User: The target is a phosphotyrosine protein phosphatase I domain-containing protein from unclassified Chloroflexota. Where does this nanobody sit on it?

Target: MIEPHSILLICTANQCRSPMAEALLKRDLFEKYPKTAWEVESAGTWAEPGHPATPFGVKAMAEFGLDTSNHKSRVVTSELVSRFQLILTMENGHKEAIQIEFPDLAERVFLLSEMSGENVEVADPVGGSFLDYQNTAKEIEKWIERGLPKIVELSG

Starting nanobody: EVQLLESGGGEVQPGGSLRLSCAASGFTFSNHGMIWYRQAPGKQREWVSYIRGSGRTKYAESVKGRFTISRDNAKNTLYLQMSSLRAEDTAVYYCAKLIVNVGPWNDPDENYVWGQGTLVTVKP

The two are predicted to dock like this:
């Protein structure tokens, strides 16, 4: 198995923010590193398994030319988390929960914006308008773009 | 089905210019980012430039200031304007569309739809 570069993206339900972040990160990595085998996945701290990405999230990703319509949610487990070199979270609460539950992996866990030296959370747009989802997607895109060099460095 | 067809390659003297075109069909072109790659003889395929649906562009360091990527969404066409060409720019140039699959493991060979390529030769 060739998994030297592995990133896990975390939000609460694994239906909105983390599937969007997974797709956007894959896009940026595949564009620049077409020969590298990337392992990019997502999960939720409080997810019901098997649910699709939210409809507004799917629609927002389609505007970027990305298709998340086949996404199935899943919950964080120790088995899953241990497979990844870098774990990126949307909120400090996600970060803290992972670090407390898996203390041996605490040094791998970061808020997404920490990859560019910031400490800014990505708020959950659920319950908002489609514009809120679009703005969340653009925010995630920005943090990934700004943090990409550090993400590549820390993921293996 | 998605189809990408490059054209515009040829032989050119050092310092010369060429414009490559990539005709696209089978998807909503204006929403998708498009990419130019190149492969020199005996080397791995490498990234050259991309342009997003928004119009934002990025370039590999080796081509910054010499190459310009652009798109015409009304014609479903991607372009690469190359100038100040050098011998090291000799390669087959490919346009590509990404396929991003969410979920575990992505086989790098399945992440793209590739065109057939167009050869650019910069004479020594």
């Amino acid at each position: 198995m060739i998994e030297p570069h592995s990133i896990l993206l975390i939000c609460t339900a694994n239906q909105c923010r983390s599937p969007m972040a997974e797709a956007l990160l894959k896009r940026d990595l595949f564009e620049k590193y077409p020969k590298t085998a990337w392992e990019v996945e997502s999960a939720g701290t409080w997810a019901e398994p098997g649910h699709p990405a939210t409809p507004f999230g799917v629609k927002a990703m389609a505007e970027f030319g990305l298709d998340t319509s086949n996404h199935k949610s899943r919950v964080v487990t120790s088995e899953l988390v241990s497979r990844f070199q870098l774990i990126l979270t949307m909120e400090n609460g996600h970060k803290e929960a992972i670090q407390i539950e898996f203390p041996d992996l605490a040094e791998r866990v970061f808020l997404l914006s920490e990859m560019s030296g910031e400490n800014v959370e990505v708020a959950d747009p659920v319950g908002g308008s489609f514009l809120d989802y679009q703005n969340t997607a653009k925010e995630i895109e920005k943090w990934i773009e700004r943090g990409l060099p550090k993400i590549v460095e820390l993921s293996g | 089905e998605v189809q990408l067809l490059e054209s515009g390659g040829g032989e050119v003297q050092p310092g010369g210019s060429l414009r490559l075109s990539c005709a696209a069909s089978g998807f909503t072109f204006s929403n998708h980012g498009m990419i130019w790659y190149r492969q020199a003889p005996g080397k791995q395929r490498e990234w050259v430039s991309y342009i997003r649906g928004s119009g934002r562009t990025k370039y590999a360091e080796s081509v910054k200031g010499r190459f310009t990527i652009s798109r015409d969404n009304a014609k479903n066409t991607l372009y690469l304007q190359m100038s100040s060409l050098r011998a090291e720019d000799t390669a087959v140039y490919y346009c590509a569309k990404l396929i991003v699959n969410v979920g575990p493991w992505n086989d790098p060979d399945e992440n793209y739809v590739w065109g057939q390529g167009t050869l650019v030769t910069v004479k020594p």

Reply: All structures and binding outcomes here come from computation rather than measurement. Numbering is sequential along each chain, with no antibody scheme.

The site centres on a target helix bearing Glu22, Lys26, Arg27, Asp28, Phe30 and Glu31. The nanobody's CDR3 covers this helix and nearby loops, CDR1 meets target Gly65, and CDR2 reaches an acidic patch extending to target Glu141 and Glu145.

User: Is H32N+I35S+N111L likely to strengthen binding?

Reply: No, it is predicted to weaken it greatly. In the start, binder His32 hydrogen-bonds to the backbone of target Gly65, while Ile35 and Asn111 rest against target Glu31 and Phe30, respectively. The mutant cannot be placed reliably, and no single mutation can be blamed.

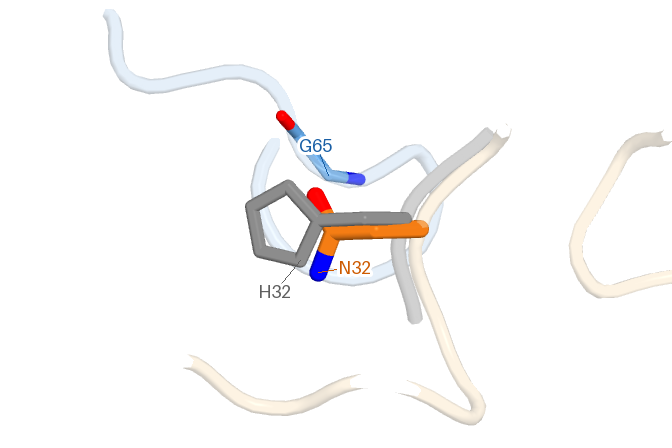
H32N near target Gly65, overlaid on the earlier pose, with the old side chain gray, the new one orange and target residues blue. Throughout, dashed lines are the polar contacts of just the one model drawn; the text counts only contacts that most of the models share.

User: Does binding survive R52K intact?

Reply: No, predicted binding weakens sharply. Arg52 in CDR2 lies against target Arg27, despite their like charges, and forms salt bridges with target Asp28, Glu31 and Glu141. Lysine keeps the charge but yields no dependable complex, suggesting that arginine's flat, branched tip matters.

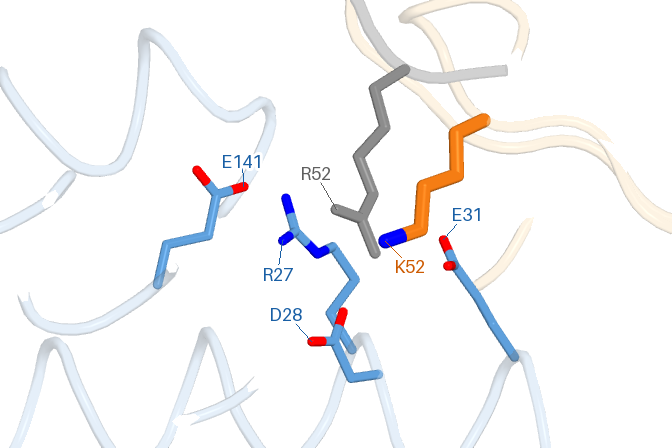
R52K with target Arg27, Asp28, Glu31 and Glu141.

User: Verdict on N101K?

Reply: Highly beneficial in the prediction, so this mutant becomes the running best. Either residue at this CDR3 position hydrogen-bonds through its backbone to target Lys26, and binder Arg52 loses its salt bridge to target Glu141. These contacts do not explain the gain.

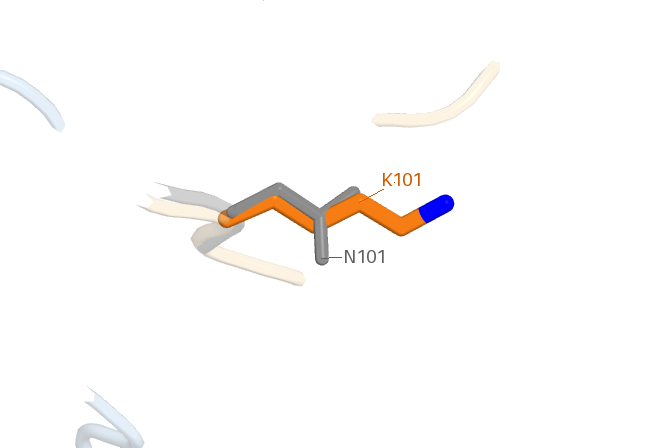
N101K, with no target residue near enough to draw.

User: Is L98D likely to strengthen binding?

Reply: No, a large loss is expected. Leu98 in CDR3 nestles against target Arg27, Phe30 and Glu31, and the aspartate mutant has no reliable placement. Burying a negative charge beside an aromatic ring and a glutamate is probably costly.

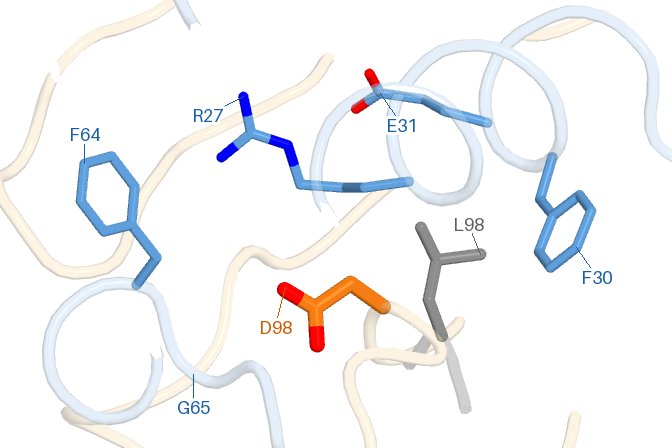
L98D overlaid on the earlier pose, near target Arg27, Phe30 and Glu31.

User: Does binding survive V102I intact?

Reply: Yes, modelled binding is about the same, and the running best keeps valine. Val102 in CDR3 touches target Glu22, Ala23, Thr68 and His71. Isoleucine trades Ala23 for target Pro19 and Asn70, so the pocket seems to accept a slightly larger hydrophobic group.

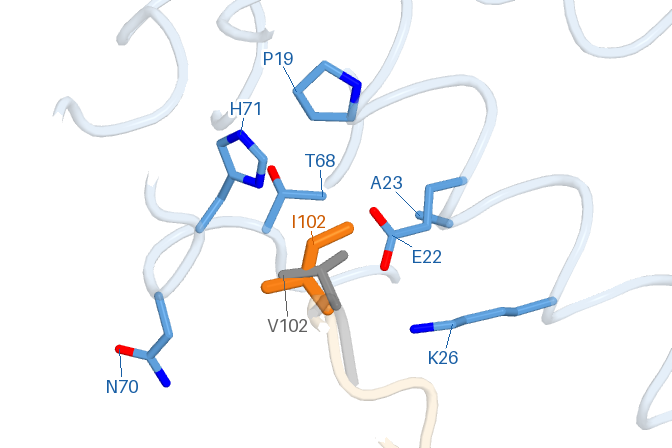
V102I among target Pro19, Glu22, Ala23, Thr68, Asn70 and His71.

User: Verdict on Y112F?

Reply: Beneficial, as predicted binding improves, and it joins N101K in the running best. Tyr112 in CDR3 sits against target Phe30 and Pro34 and hydrogen-bonds to the Phe30 backbone. Phenylalanine keeps the packing without that bond, suggesting that the ring is what counts. Binder Pro108 also gains contact with target Lys35 and Thr36, which may help, while binder Trp47 leaves target Lys32.

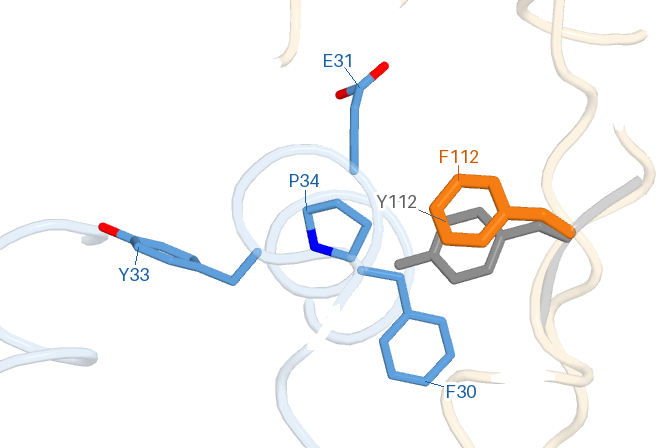
Y112F beside target Phe30, Glu31, Tyr33 and Pro34.

User: Is H32N alone likely to strengthen binding?

Reply: No, it is predicted to be neutral and is not kept. Asparagine in CDR1 only grazes target Gly65, so histidine's hydrogen bond and packing there appear dispensable. The earlier triple mutant's loss therefore more likely involves I35S, N111L or the combination.

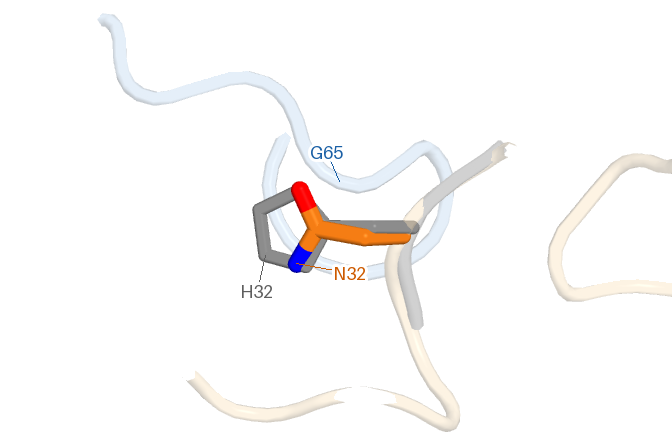
H32N beside target Gly65.

User: Does binding survive G103D intact?

Reply: No, computed binding falls steeply. The backbone of Gly103 in CDR3 hydrogen-bonds to target Glu22 and Lys26, whereas aspartate leaves the docking uncertain. A side chain may crowd this close approach, and an acidic one may also repel Glu22.

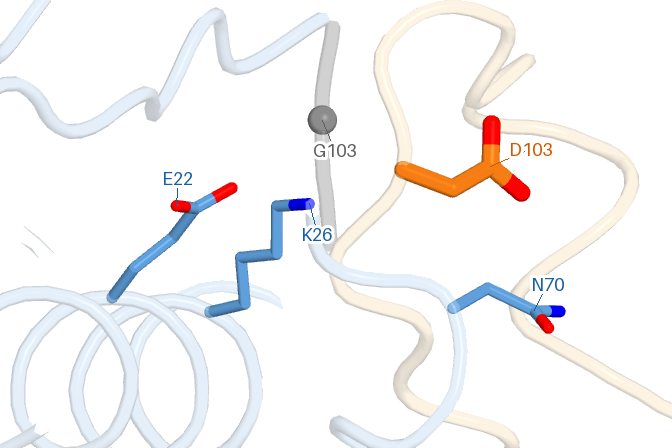
G103D with target Glu22, Lys26 and Asn70.

User: Verdict on L98R?

Reply: Strongly detrimental in the model. Leucine's fit against target Arg27, Phe30 and Glu31 gives way to an uncertain complex. With both charges faring badly, this position probably needs a nonpolar side chain.

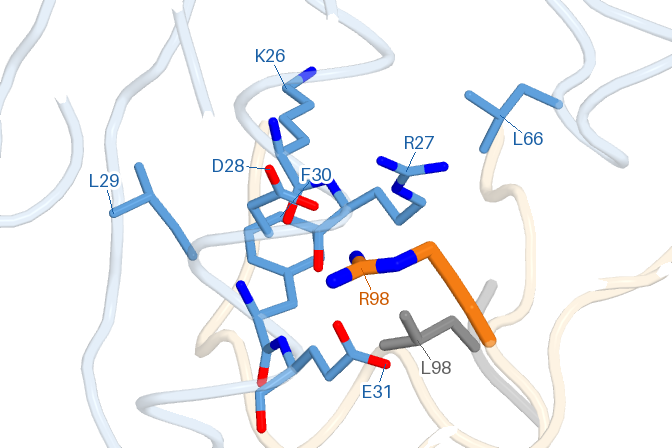
L98R overlaid on the earlier pose, near target Arg27, Phe30 and Glu31.

User: Is R52Q likely to strengthen binding?

Reply: No, predicted binding is far weaker. Neutral glutamine cannot reproduce arginine's salt bridges to target Asp28 and Glu31, and no convincing arrangement emerges. Together with R52K, this suggests that the site needs arginine's particular combination of shape and charge.

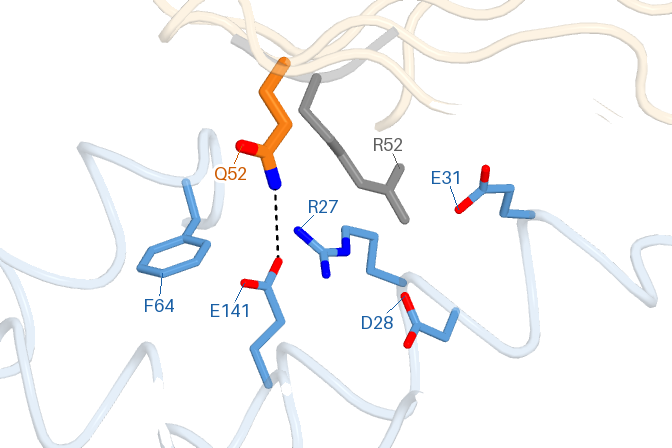
R52Q with target Arg27, Asp28, Glu31 and Glu141.

User: Does binding survive F112W intact?

Reply: No, it is expected to weaken greatly. Tryptophan still meets target Phe30 and Pro34 and adds Glu31. Elsewhere, binder Pro108 loses target Thr36, and binder Arg56 loses its salt bridge to target Glu141 while moving away from the like-charged target Arg27. The bulkier ring may shift the whole nanobody.

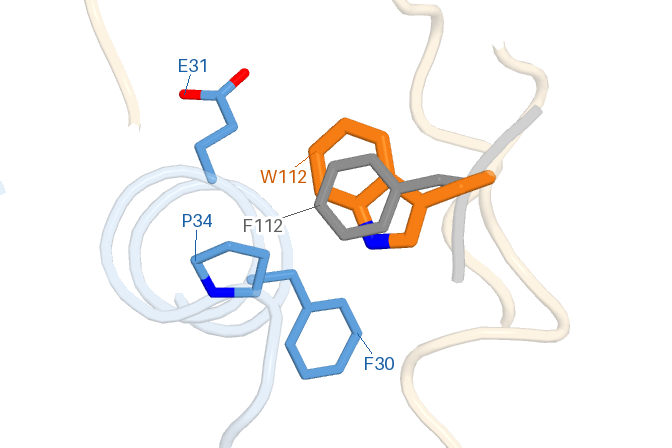
F112W against target Phe30, Glu31 and Pro34.

User: Verdict on G103R?

Reply: Detrimental, by a wide predicted margin. The backbone hydrogen bond to target Lys26 remains, but the one to Glu22 disappears. Neighbouring binder Val102 loses target Glu22 and Thr68 and picks up Asn70. Since aspartate also fares badly, glycine's small size or flexibility probably matters more than charge.

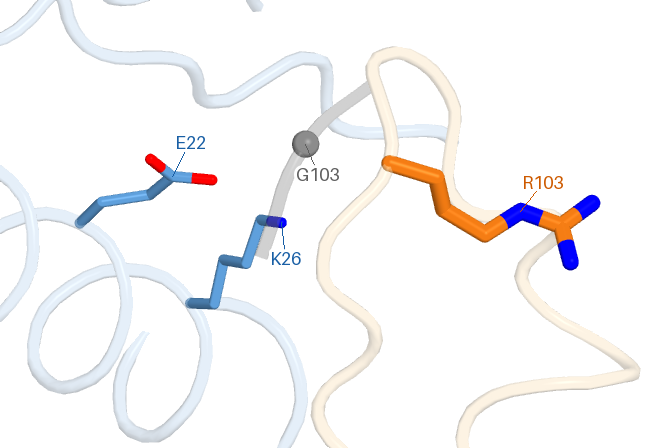
G103R with target Glu22 and Lys26.

User: Is I35R+Y50K+N106M likely to strengthen binding?

Reply: No, the model makes it much weaker. Beforehand, binder Ile35 and Tyr50 both touch target Glu31, and binder Asn106 lies along target Ala37, Trp38 and Glu39. The mutant has no trustworthy placement. Extra positive charges near binder Arg52 may be hard to accommodate, but the mutations' effects cannot be separated.

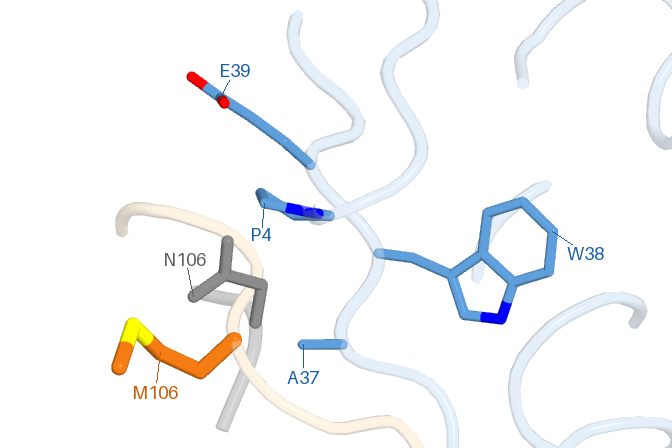
N106M overlaid on the earlier pose, near target Ala37, Trp38 and Glu39.

User: Does binding survive H32N+Y50T+V102L intact?

Reply: Yes, and it is predicted to improve, so all three enter the running best. Where Tyr50 in CDR2 only leans on target Glu31, threonine adds a hydrogen bond, and binder Lys58 gains a salt bridge to the same glutamate. Leu102 keeps valine's contacts with target Glu22, Thr68 and His71 and adds Pro19 and Ala23. Meanwhile, Asn32 just brushes target Gly65, and binder Pro104 loses target Glu41.

Since H32N alone is neutral, better polar pairing at Glu31 or a fuller pocket could explain the gain, but neither Y50T nor V102L is tested alone.

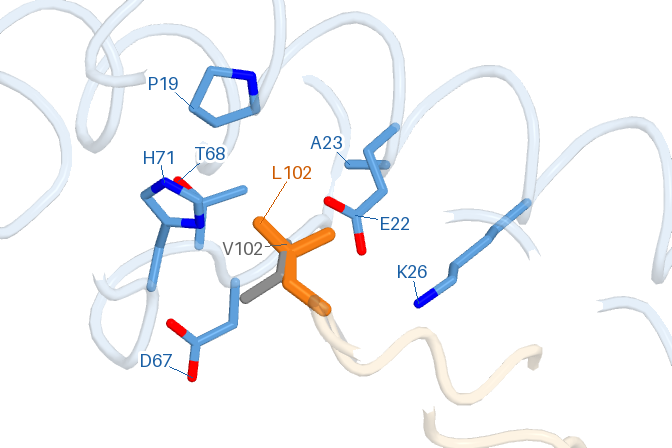
V102L among target Pro19, Glu22, Ala23, Thr68 and His71.

User: Verdict on K101I?

Reply: Neutral in the prediction, so lysine stays. Isoleucine preserves the backbone hydrogen bond to target Lys26. The gain from N101K therefore seems to owe more to replacing asparagine than to adding charge, perhaps through the loop's shape.

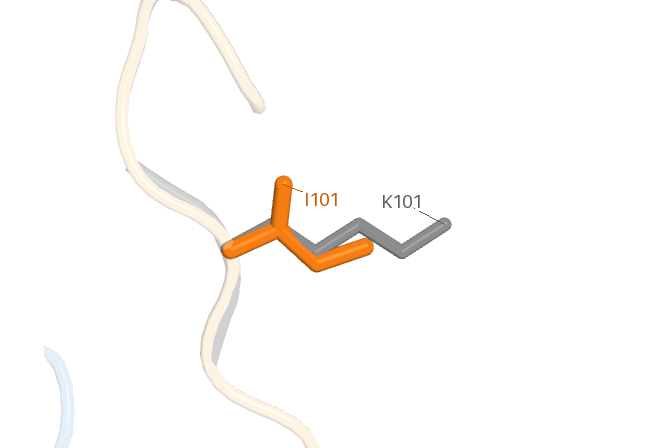
K101I, with no target residue within drawing range.

User: Which design is best overall?

Reply: The one carrying H32N+Y50T+N101K+V102L+Y112F. Its predicted binding is far better than the start's, and its interface is modelled with confidence.

Final nanobody: EVQLLESGGGEVQPGGSLRLSCAASGFTFSNNGMIWYRQAPGKQREWVSTIRGSGRTKYAESVKGRFTISRDNAKNTLYLQMSSLRAEDTAVYYCAKLIVKLGPWNDPDENFVWGQGTLVTVKP

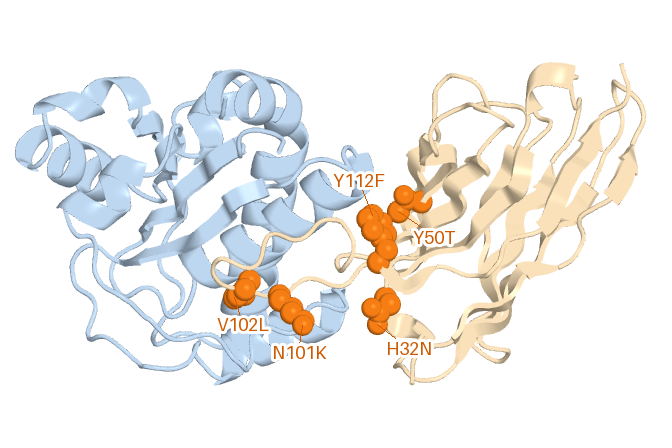
The whole final complex, with the target pale blue, the binder pale orange and side chains that differ from the start as orange spheres.

User: What does this target want from a binder?

Reply: The predictions favor a CDR3 that lays hydrophobic side chains along the target helix: leucine at 98, an aliphatic residue at 102, and phenylalanine at 112 against target Phe30 and Pro34. Glycine suits binder position 103, whose backbone meets target Glu22 and Lys26, while 101 takes lysine or isoleucine about equally well.

In CDR2 they favor Arg52 facing target Asp28 and Glu31, with binder Thr50 and Lys58 as plausible further partners for Glu31. They disfavor charge at binder position 98, aspartate or arginine at 103, asparagine at 101, tryptophan at 112, and replacing Arg52, even with lysine.